# Reading a minibinder's interface with a SnoaL-like protein

We start with a 91-residue minibinder, modelled against a SnoaL-like domain-containing protein from Actinomycetes. It sits with three strands along the target, while its second helix and several loops add contacts. Every structure and binding outcome here is computed rather than measured.

Here is the target: MTISAEQRAALSDLVHRYAALVDERQFDSVAALFTDTAVLTVPEPPRALEPIHAHRGRDAIAAAVSAVGTVARTEHAIVGEVYDGAAAPGTARGRVACIAHHWDRRGDEIVDVVWHLRYDDEYELTDRWRIGRRVLTINALETRSARRVRPHDAT

And here is the starting design: MRRYDDEEYDEELYEENLREAKRLLREMGLPSDDVDFDKRNPYLRKALKRAVKSKVKVYPDDGDFYMIKVFLEDEDGNEYIFSFMYLIDNR

The two are predicted to dock like this:
Amino acid sequence: MTISAEQRAALSDLVHRYAALVDERQFDSVAALFTDTAVLTVPEPPRALEPIHAHRGRDAIAAAVSAVGTVARTEHAIVGEVYDGAAAPGTARGRVACIAHHWDRRGDEIVDVVWHLRYDDEYELTDRWRIGRRVLTINALETRSARRVRPHDAT
Amino acid sequence: MRRYDDEEYDEELYEENLREAKRLLREMGLPSDDVDFDKRNPYLRKALKRAVKSKVKVYPDDGDFYMIKVFLEDEDGNEYIFSFMYLIDNR
């Protein structure tokens, strides 16, 4: 099923807001992008790259994404977006490609742990489009040297 | 007008989970001395205050980093999972 250009724009905005707000560490705002019964399912790197841990509801989702606060900086780069209509009215699906950087210090070095990942999303229109289900799969995991990082300001 | 009671945390439970994480790391031959959880994380603090069960797991990598996960469950059975990534000096 196809979606309208207006629906596509709204879904893309939702997806990019997730990425921006996670990197800004606005975790309550991230959770608000989800429905109150939503499930976020994530992998367990480095060992398990497939989705294995489910976080149910907004509070559990905020707790899960707060993990980014343990490194100096993250950047979730959205690099591909495909949206389709779903069978139920007011629903849609997304396949989103993201490159997630995690920079931190290791002694006097800066390291970037990179997740090449896919979001498989289900969206619901309530008062606005929200994420009802997001399943994260890591396709590839790599570690790179970085020369410098500007740490996120903790607040 | 806002209270910060939700920012208080069960320090004993925090230290118990940290000790367990360090014990697991030592058993795996991984660095443990500089490990600390994100004490300023308000979601962790709230979950620790409400928790009736906790569990710690360490997920090692043989070269780059390891993950420590703290599983906290409140009296209603809601589970909150916190992840902490630590880089490994491979030399």

Follow the binder's third strand with me. Y80, F82 and F84 lie against a helical stretch of the target, from D59 to T70. Binder I81, M85 and L87 meet the target's strands, and the backbone of binder I88 hydrogen-bonds to target R106.

Next door, binder Y59, D61, F65 and K69 gather around the target loop made of E44, P45 and P46. On the binder's second helix, Y43 rests against target F27, D28 and A62. Each step makes a substitution in the best binder so far, which we call the working design.

## 1. I81M

We begin on the third strand, where I81 lies against the target's H53 and H55. I81M, applied to this binder, yields a far looser predicted binder of the target.

Methionine reaches the same histidines, so the contacts alone don't explain the loss. Perhaps shape matters: isoleucine branches close to the backbone, which suits a strand, whereas methionine is long and flexible. We keep isoleucine.

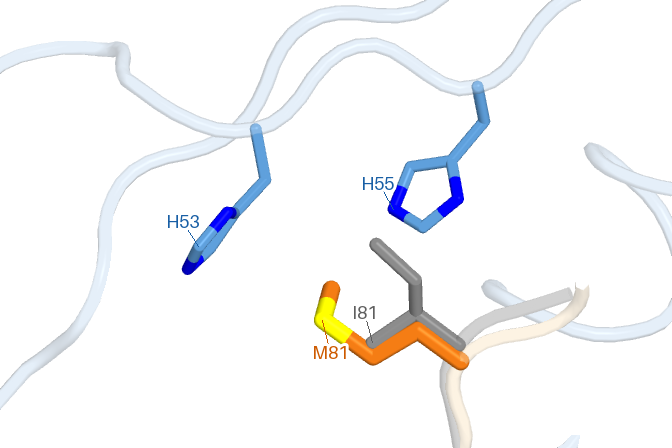
I81M beside target H53 and H55, with the old side chain in gray, the new one in orange and the target's residues in blue. The close-ups each come from a single predicted structure, whose polar contacts are dashed; only those that persist from model to model count as bonds in the text.

## 2. L87E

Farther along that strand, L87 nestles against the target's D104, R106 and V111. With L87E in place, predicted binding falls sharply.

This variant cannot be placed reliably on the target, so we have no new contacts to read. A likely problem is that glutamate brings a negative charge close to the target's aspartate and gives its valine a poor partner. Leucine stays.

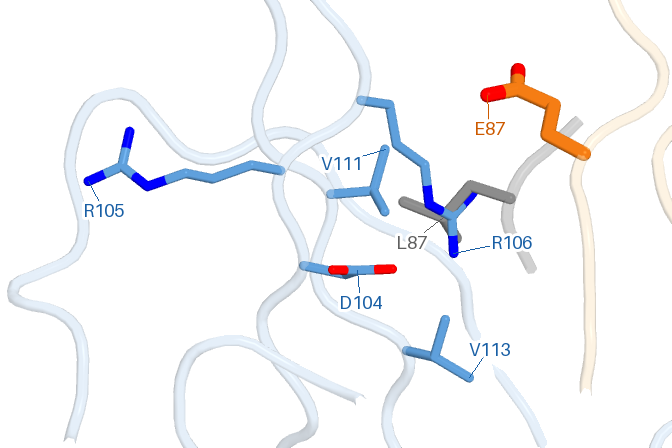
L87E with target D104, R105, R106, V111 and V113.

## 3. F82R

Now take F82, also on the third strand, whose ring rests on A63 in the target's helix. Variant F82R behaves in the prediction as a severely compromised binder.

Again, no trustworthy bound arrangement emerges. Alanine offers a small nonpolar surface that a ring can cover, and arginine would probably have to shed water from its charge to sit there. We keep phenylalanine.

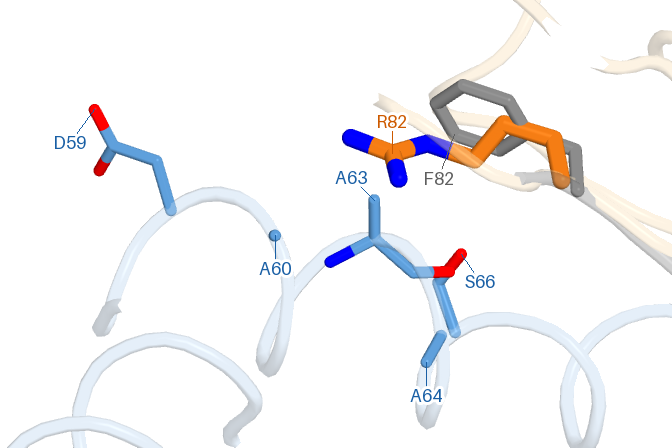
F82R laid onto the earlier design's pose, with target D59, A60, A63, A64 and S66.

## 4. K69Y

On the second strand, K69 lies against the target's E44 and H53. Against the target, the K69Y variant is predicted to perform better than the working design.

Tyrosine keeps the contact with target E44, leaves H53, and hydrogen-bonds to the backbone of P45. Elsewhere, binder M67 picks up target P46 and binder Y43 reaches target A63 and S66, although binder Y80 loses A63. Plausibly, a stiff ring tipped with a hydroxyl holds the target's loop better than a flexible lysine does. We carry K69Y forward.

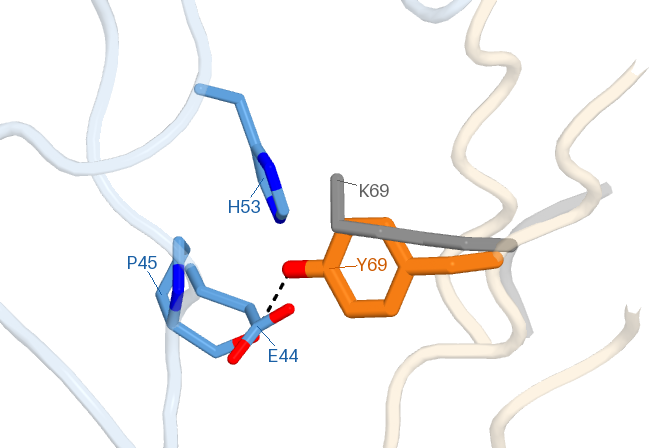
K69Y with target E44, P45 and H53.

## 5. L48M

L48 belongs to the binder's second helix and has no lasting contact with the target. L48M yields a binder predicted to be equivalent to the working design.

Methionine finds no regular partner on the target either. Exchanging similar nonpolar side chains away from the interface probably changes little, and we stay with leucine.

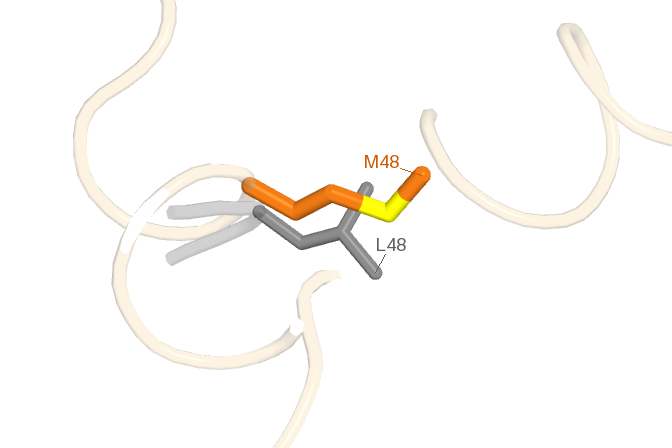
L48M, with no target residue close enough to be drawn.

## 6. L87K

We return to L87, which in the working design touches target D104, R106 and V111 and makes a backbone hydrogen bond to R106. With L87K in place, modelled binding drops steeply.

Lysine only leans on target R106, without the hydrogen bond. The neighbors shift too: binder D64 lets go of target T143, and binder F65 trades target P46 for R106 and V111. Since both charges fare badly here, the site seems to want a nonpolar side chain, even with charged residues lining it. We keep leucine.

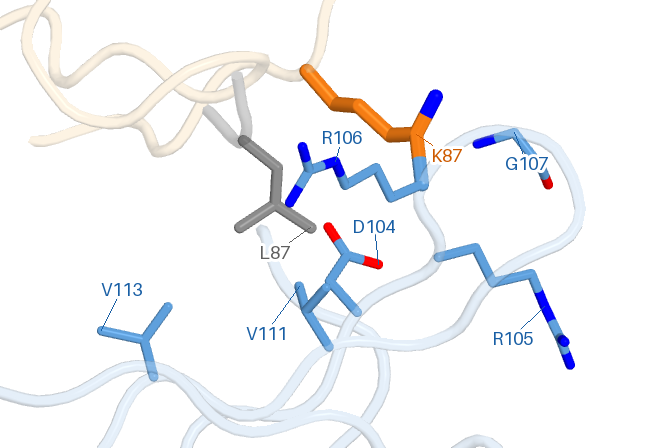
L87K with target D104 through G107, V111 and V113.

## 7. L87S

Suppose the same leucine, against target D104, R106 and V111, becomes a small, uncharged serine. Variant L87S is predicted to behave as a weaker binder.

Serine retains the backbone hydrogen bond to target R106 and still touches V111, but the packing against D104 and R106 is gone. The loss is milder than with either charge, which suggests that underfilling this site costs something and charging it costs more. Leucine remains.

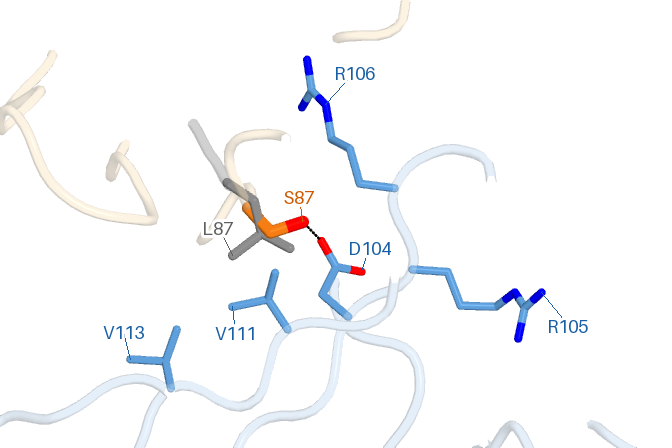
L87S with target D104, R105, R106, V111 and V113.

## 8. R91K

At the binder's C-terminus, R91 forms salt bridges with the target's D108 and E109 and lies against E109. The R91K variant is expected to perform on par with the working design.

Lysine keeps the positive charge but only grazes target E109. Salt bridges on a chain end are often mobile and exposed to water, so these may contribute little. We leave arginine in place.

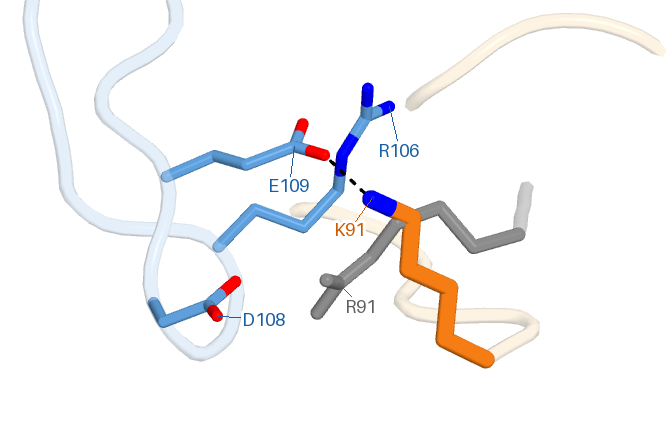
R91K with target R106, D108 and E109.

## 9. F65M

On the second strand, F65 meets a nonpolar patch formed by the target's P46, V113 and L141. Applying F65M yields a binder that matches the working design in the prediction.

Methionine holds on to target P46 and V113 but misses L141. Binder D64 also loses its packing against target T143, and binder M85 its contacts with target V71 and H102. Apparently a sizeable nonpolar side chain suffices here, with or without a ring. With nothing gained, F65 stays.

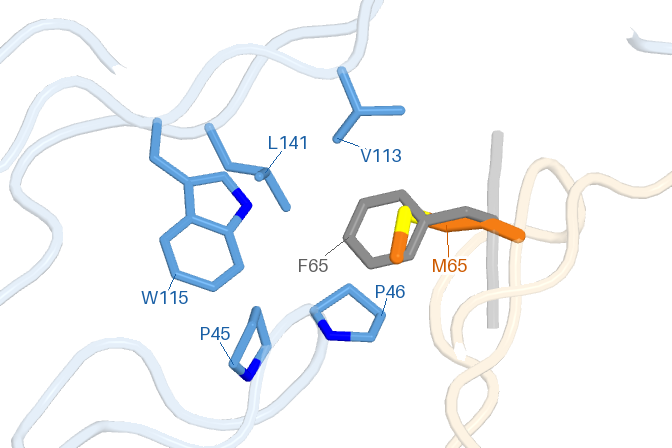
F65M with target P45, P46, V113, W115 and L141.

## 10. Y43H

On the second helix, Y43 touches target F27, D28, A62, A63 and S66, and hydrogen-bonds to both the side chain and the backbone of D28. With Y43H in place, computed binding stays level.

Histidine gives up target D28 entirely and keeps the other partners. Meanwhile binder Y80 regains target A63, and binder F84 reaches target A67. The ring's packing may matter more than the hydrogen bonds, or the new contacts may offset their loss. We retain tyrosine.

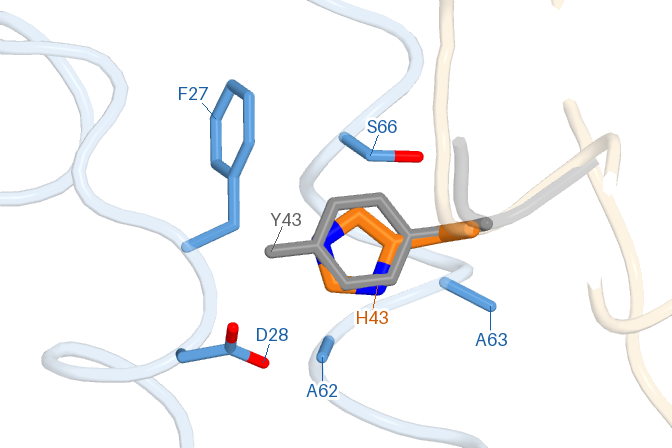
Y43H with target F27, D28, A62, A63 and S66.

## 11. P60A

P60 sits in the binder's first strand, with no persistent contact across the interface. Variant P60A behaves as an improved binder in the prediction.

Alanine itself only brushes target P46. Farther off, binder F84 gains target A67, and the backbone hydrogen bond from binder I88 to target R106, which we saw at the start, returns. Proline lacks an amide hydrogen and restricts the backbone, so replacing it may let the sheet settle more comfortably against the target. The working design becomes K69Y/P60A.

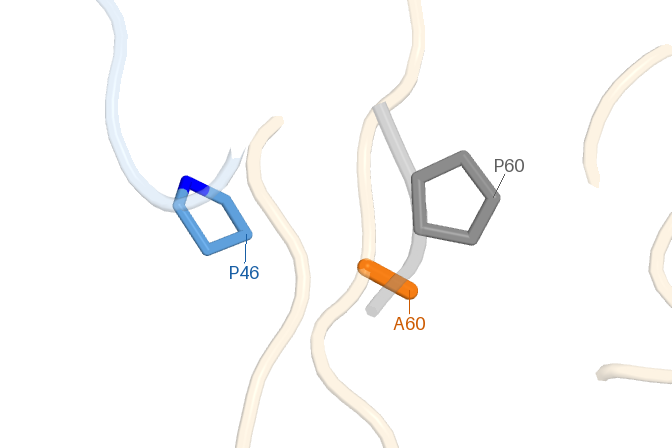
P60A with target P46.

## 12. D38G

D38, in a binder loop, just skims the target's G69 and T70. Against the target, the D38G variant is predicted to do about as well as the working design.

Glycine makes no consistent contact, and binder Y43 loses its hydrogen bond to the backbone of target D28. Neither interaction seems to bear much weight, which agrees with what we saw for Y43H. Aspartate stays.

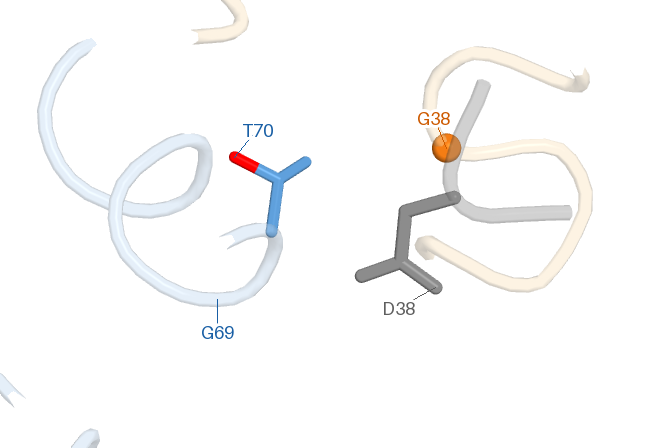
D38G with target G69 and T70.

## 13. V52K

V52, on the first strand, has no regular partner on the target. V52K yields a binder whose predicted strength is much the same as the working design's.

Lysine also stays out of the interface. Elsewhere, binder R91 comes near target R106, bringing like charges together at no evident cost. A new charge is probably tolerated at position 52 because it is not pressed against the target. We keep valine.

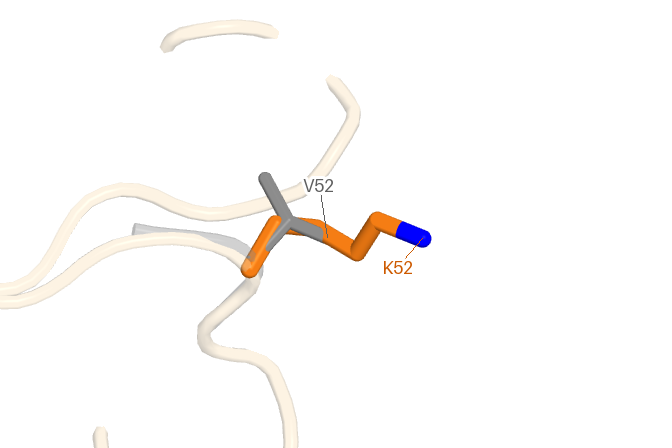
V52K, with no target residue near enough to be shown.

## 14. I81T

Back at I81, the side chain lying against target H53 and H55 now becomes threonine. With I81T in place, predicted binding falls.

Threonine touches both histidines and even hydrogen-bonds to H53, while binder Y80 regains target A63. But binder K57 loses its salt bridge to target E44, and binder Y59 and F84 lose target P46 and A67, respectively.

Threonine has isoleucine's branching with less nonpolar bulk, and methionine has the bulk without the branching. The position seems to need both, so isoleucine stays.

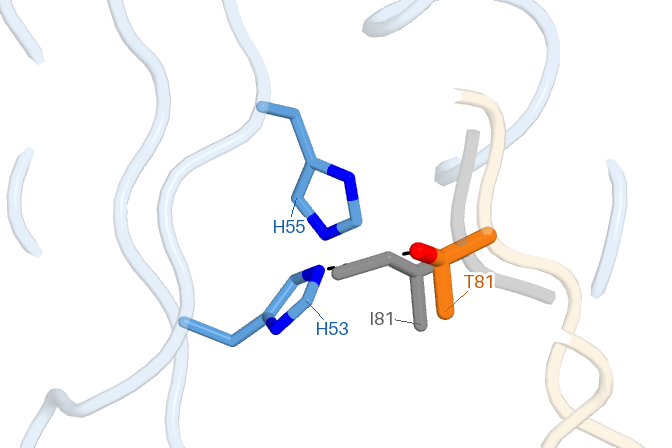
I81T with target H53 and H55.

## 15. Y80N

Its neighbor on the third strand, Y80, covers D59 and A60 on the target's helix. Variant Y80N behaves as a poorer binder in the model.

Asparagine leaves both of those partners and touches target A63 instead. A short polar amide probably cannot cover this shallow surface as a broad ring does. We keep tyrosine.

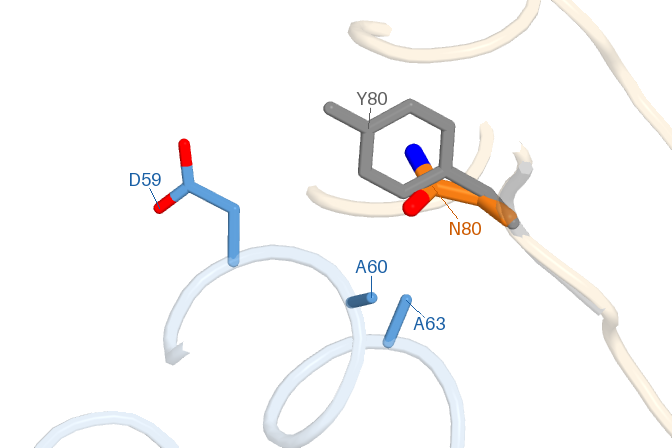
Y80N with target D59, A60 and A63.

## 16. K46R

K46, on the second helix, makes only glancing contact with the target's D59. The K46R variant is computed to perform on par with the working design.

Arginine forms no lasting contact with the target. An opposite charge nearby does not guarantee a salt bridge, and this position appears peripheral. Lysine remains.

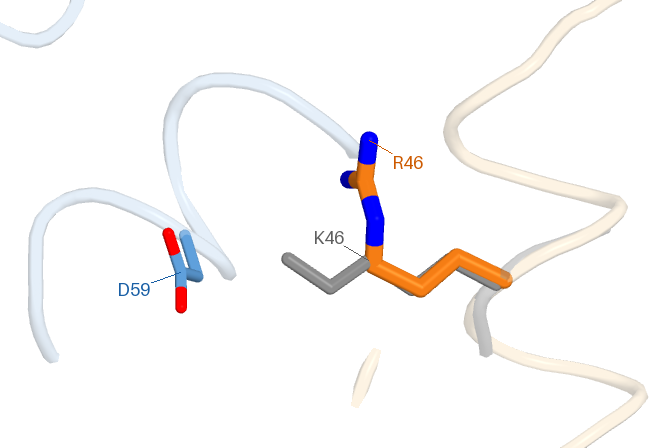
K46R with target D59.

## 17. L87M

Consider L87 again, against target D104, R106 and V111, with methionine as the replacement. L87M yields a binder predicted to be equivalent to the working design.

Methionine keeps all those partners and also reaches target V113. That fits our reading of a site that wants nonpolar bulk, and it suggests some freedom of shape. The added contact brings no clear benefit, so leucine stays.

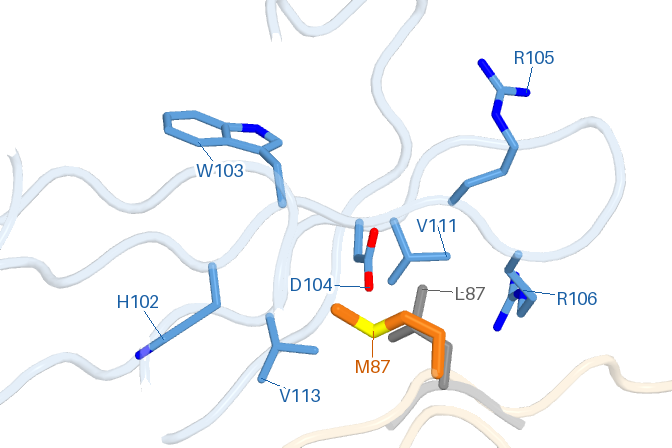
L87M with target H102 through R106, V111 and V113.

## The resulting design and what the target asks for

The best design overall is K69Y/P60A, which is predicted to bind far better than the start, with a confidently modelled interface.

Here is its sequence: MRRYDDEEYDEELYEENLREAKRLLREMGLPSDDVDFDKRNPYLRKALKRAVKSKVKVYADDGDFYMIYVFLEDEDGNEYIFSFMYLIDNR

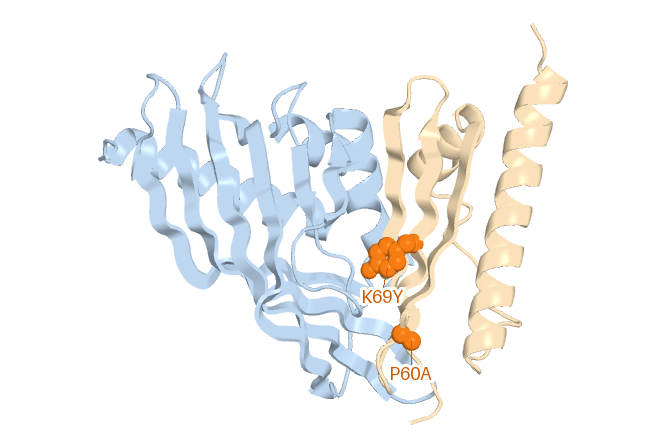
The whole final complex, with the target in pale blue, the binder in pale orange and the side chains changed by K69Y/P60A as orange spheres.

So what does this target want? The predictions favor a largely nonpolar third strand. They favor aromatic rings at binder positions 80 and 82, over the target's alanine-rich helix, and a branched, nonpolar isoleucine at 81, against target H53 and H55. At binder position 87, either leucine or methionine suits the space beside target D104, R106 and V111.

Around the target's E44 to P46 loop, they favor tyrosine at binder position 69, where it can hydrogen-bond to the loop's backbone, and alanine over proline at 60. There is more latitude at binder position 65, which accepts phenylalanine or methionine, and at 43, which accepts tyrosine or histidine. The substitutions tried at the rim or away from the interface make little predicted difference.

The predictions argue against arginine at binder position 82, either charge at 87, methionine at 81, and small polar side chains at 80, 81 or 87. Along that strand, they reward nonpolar surface of a fitting size and shape, and at 81 even a new hydrogen bond does not make up for losing it.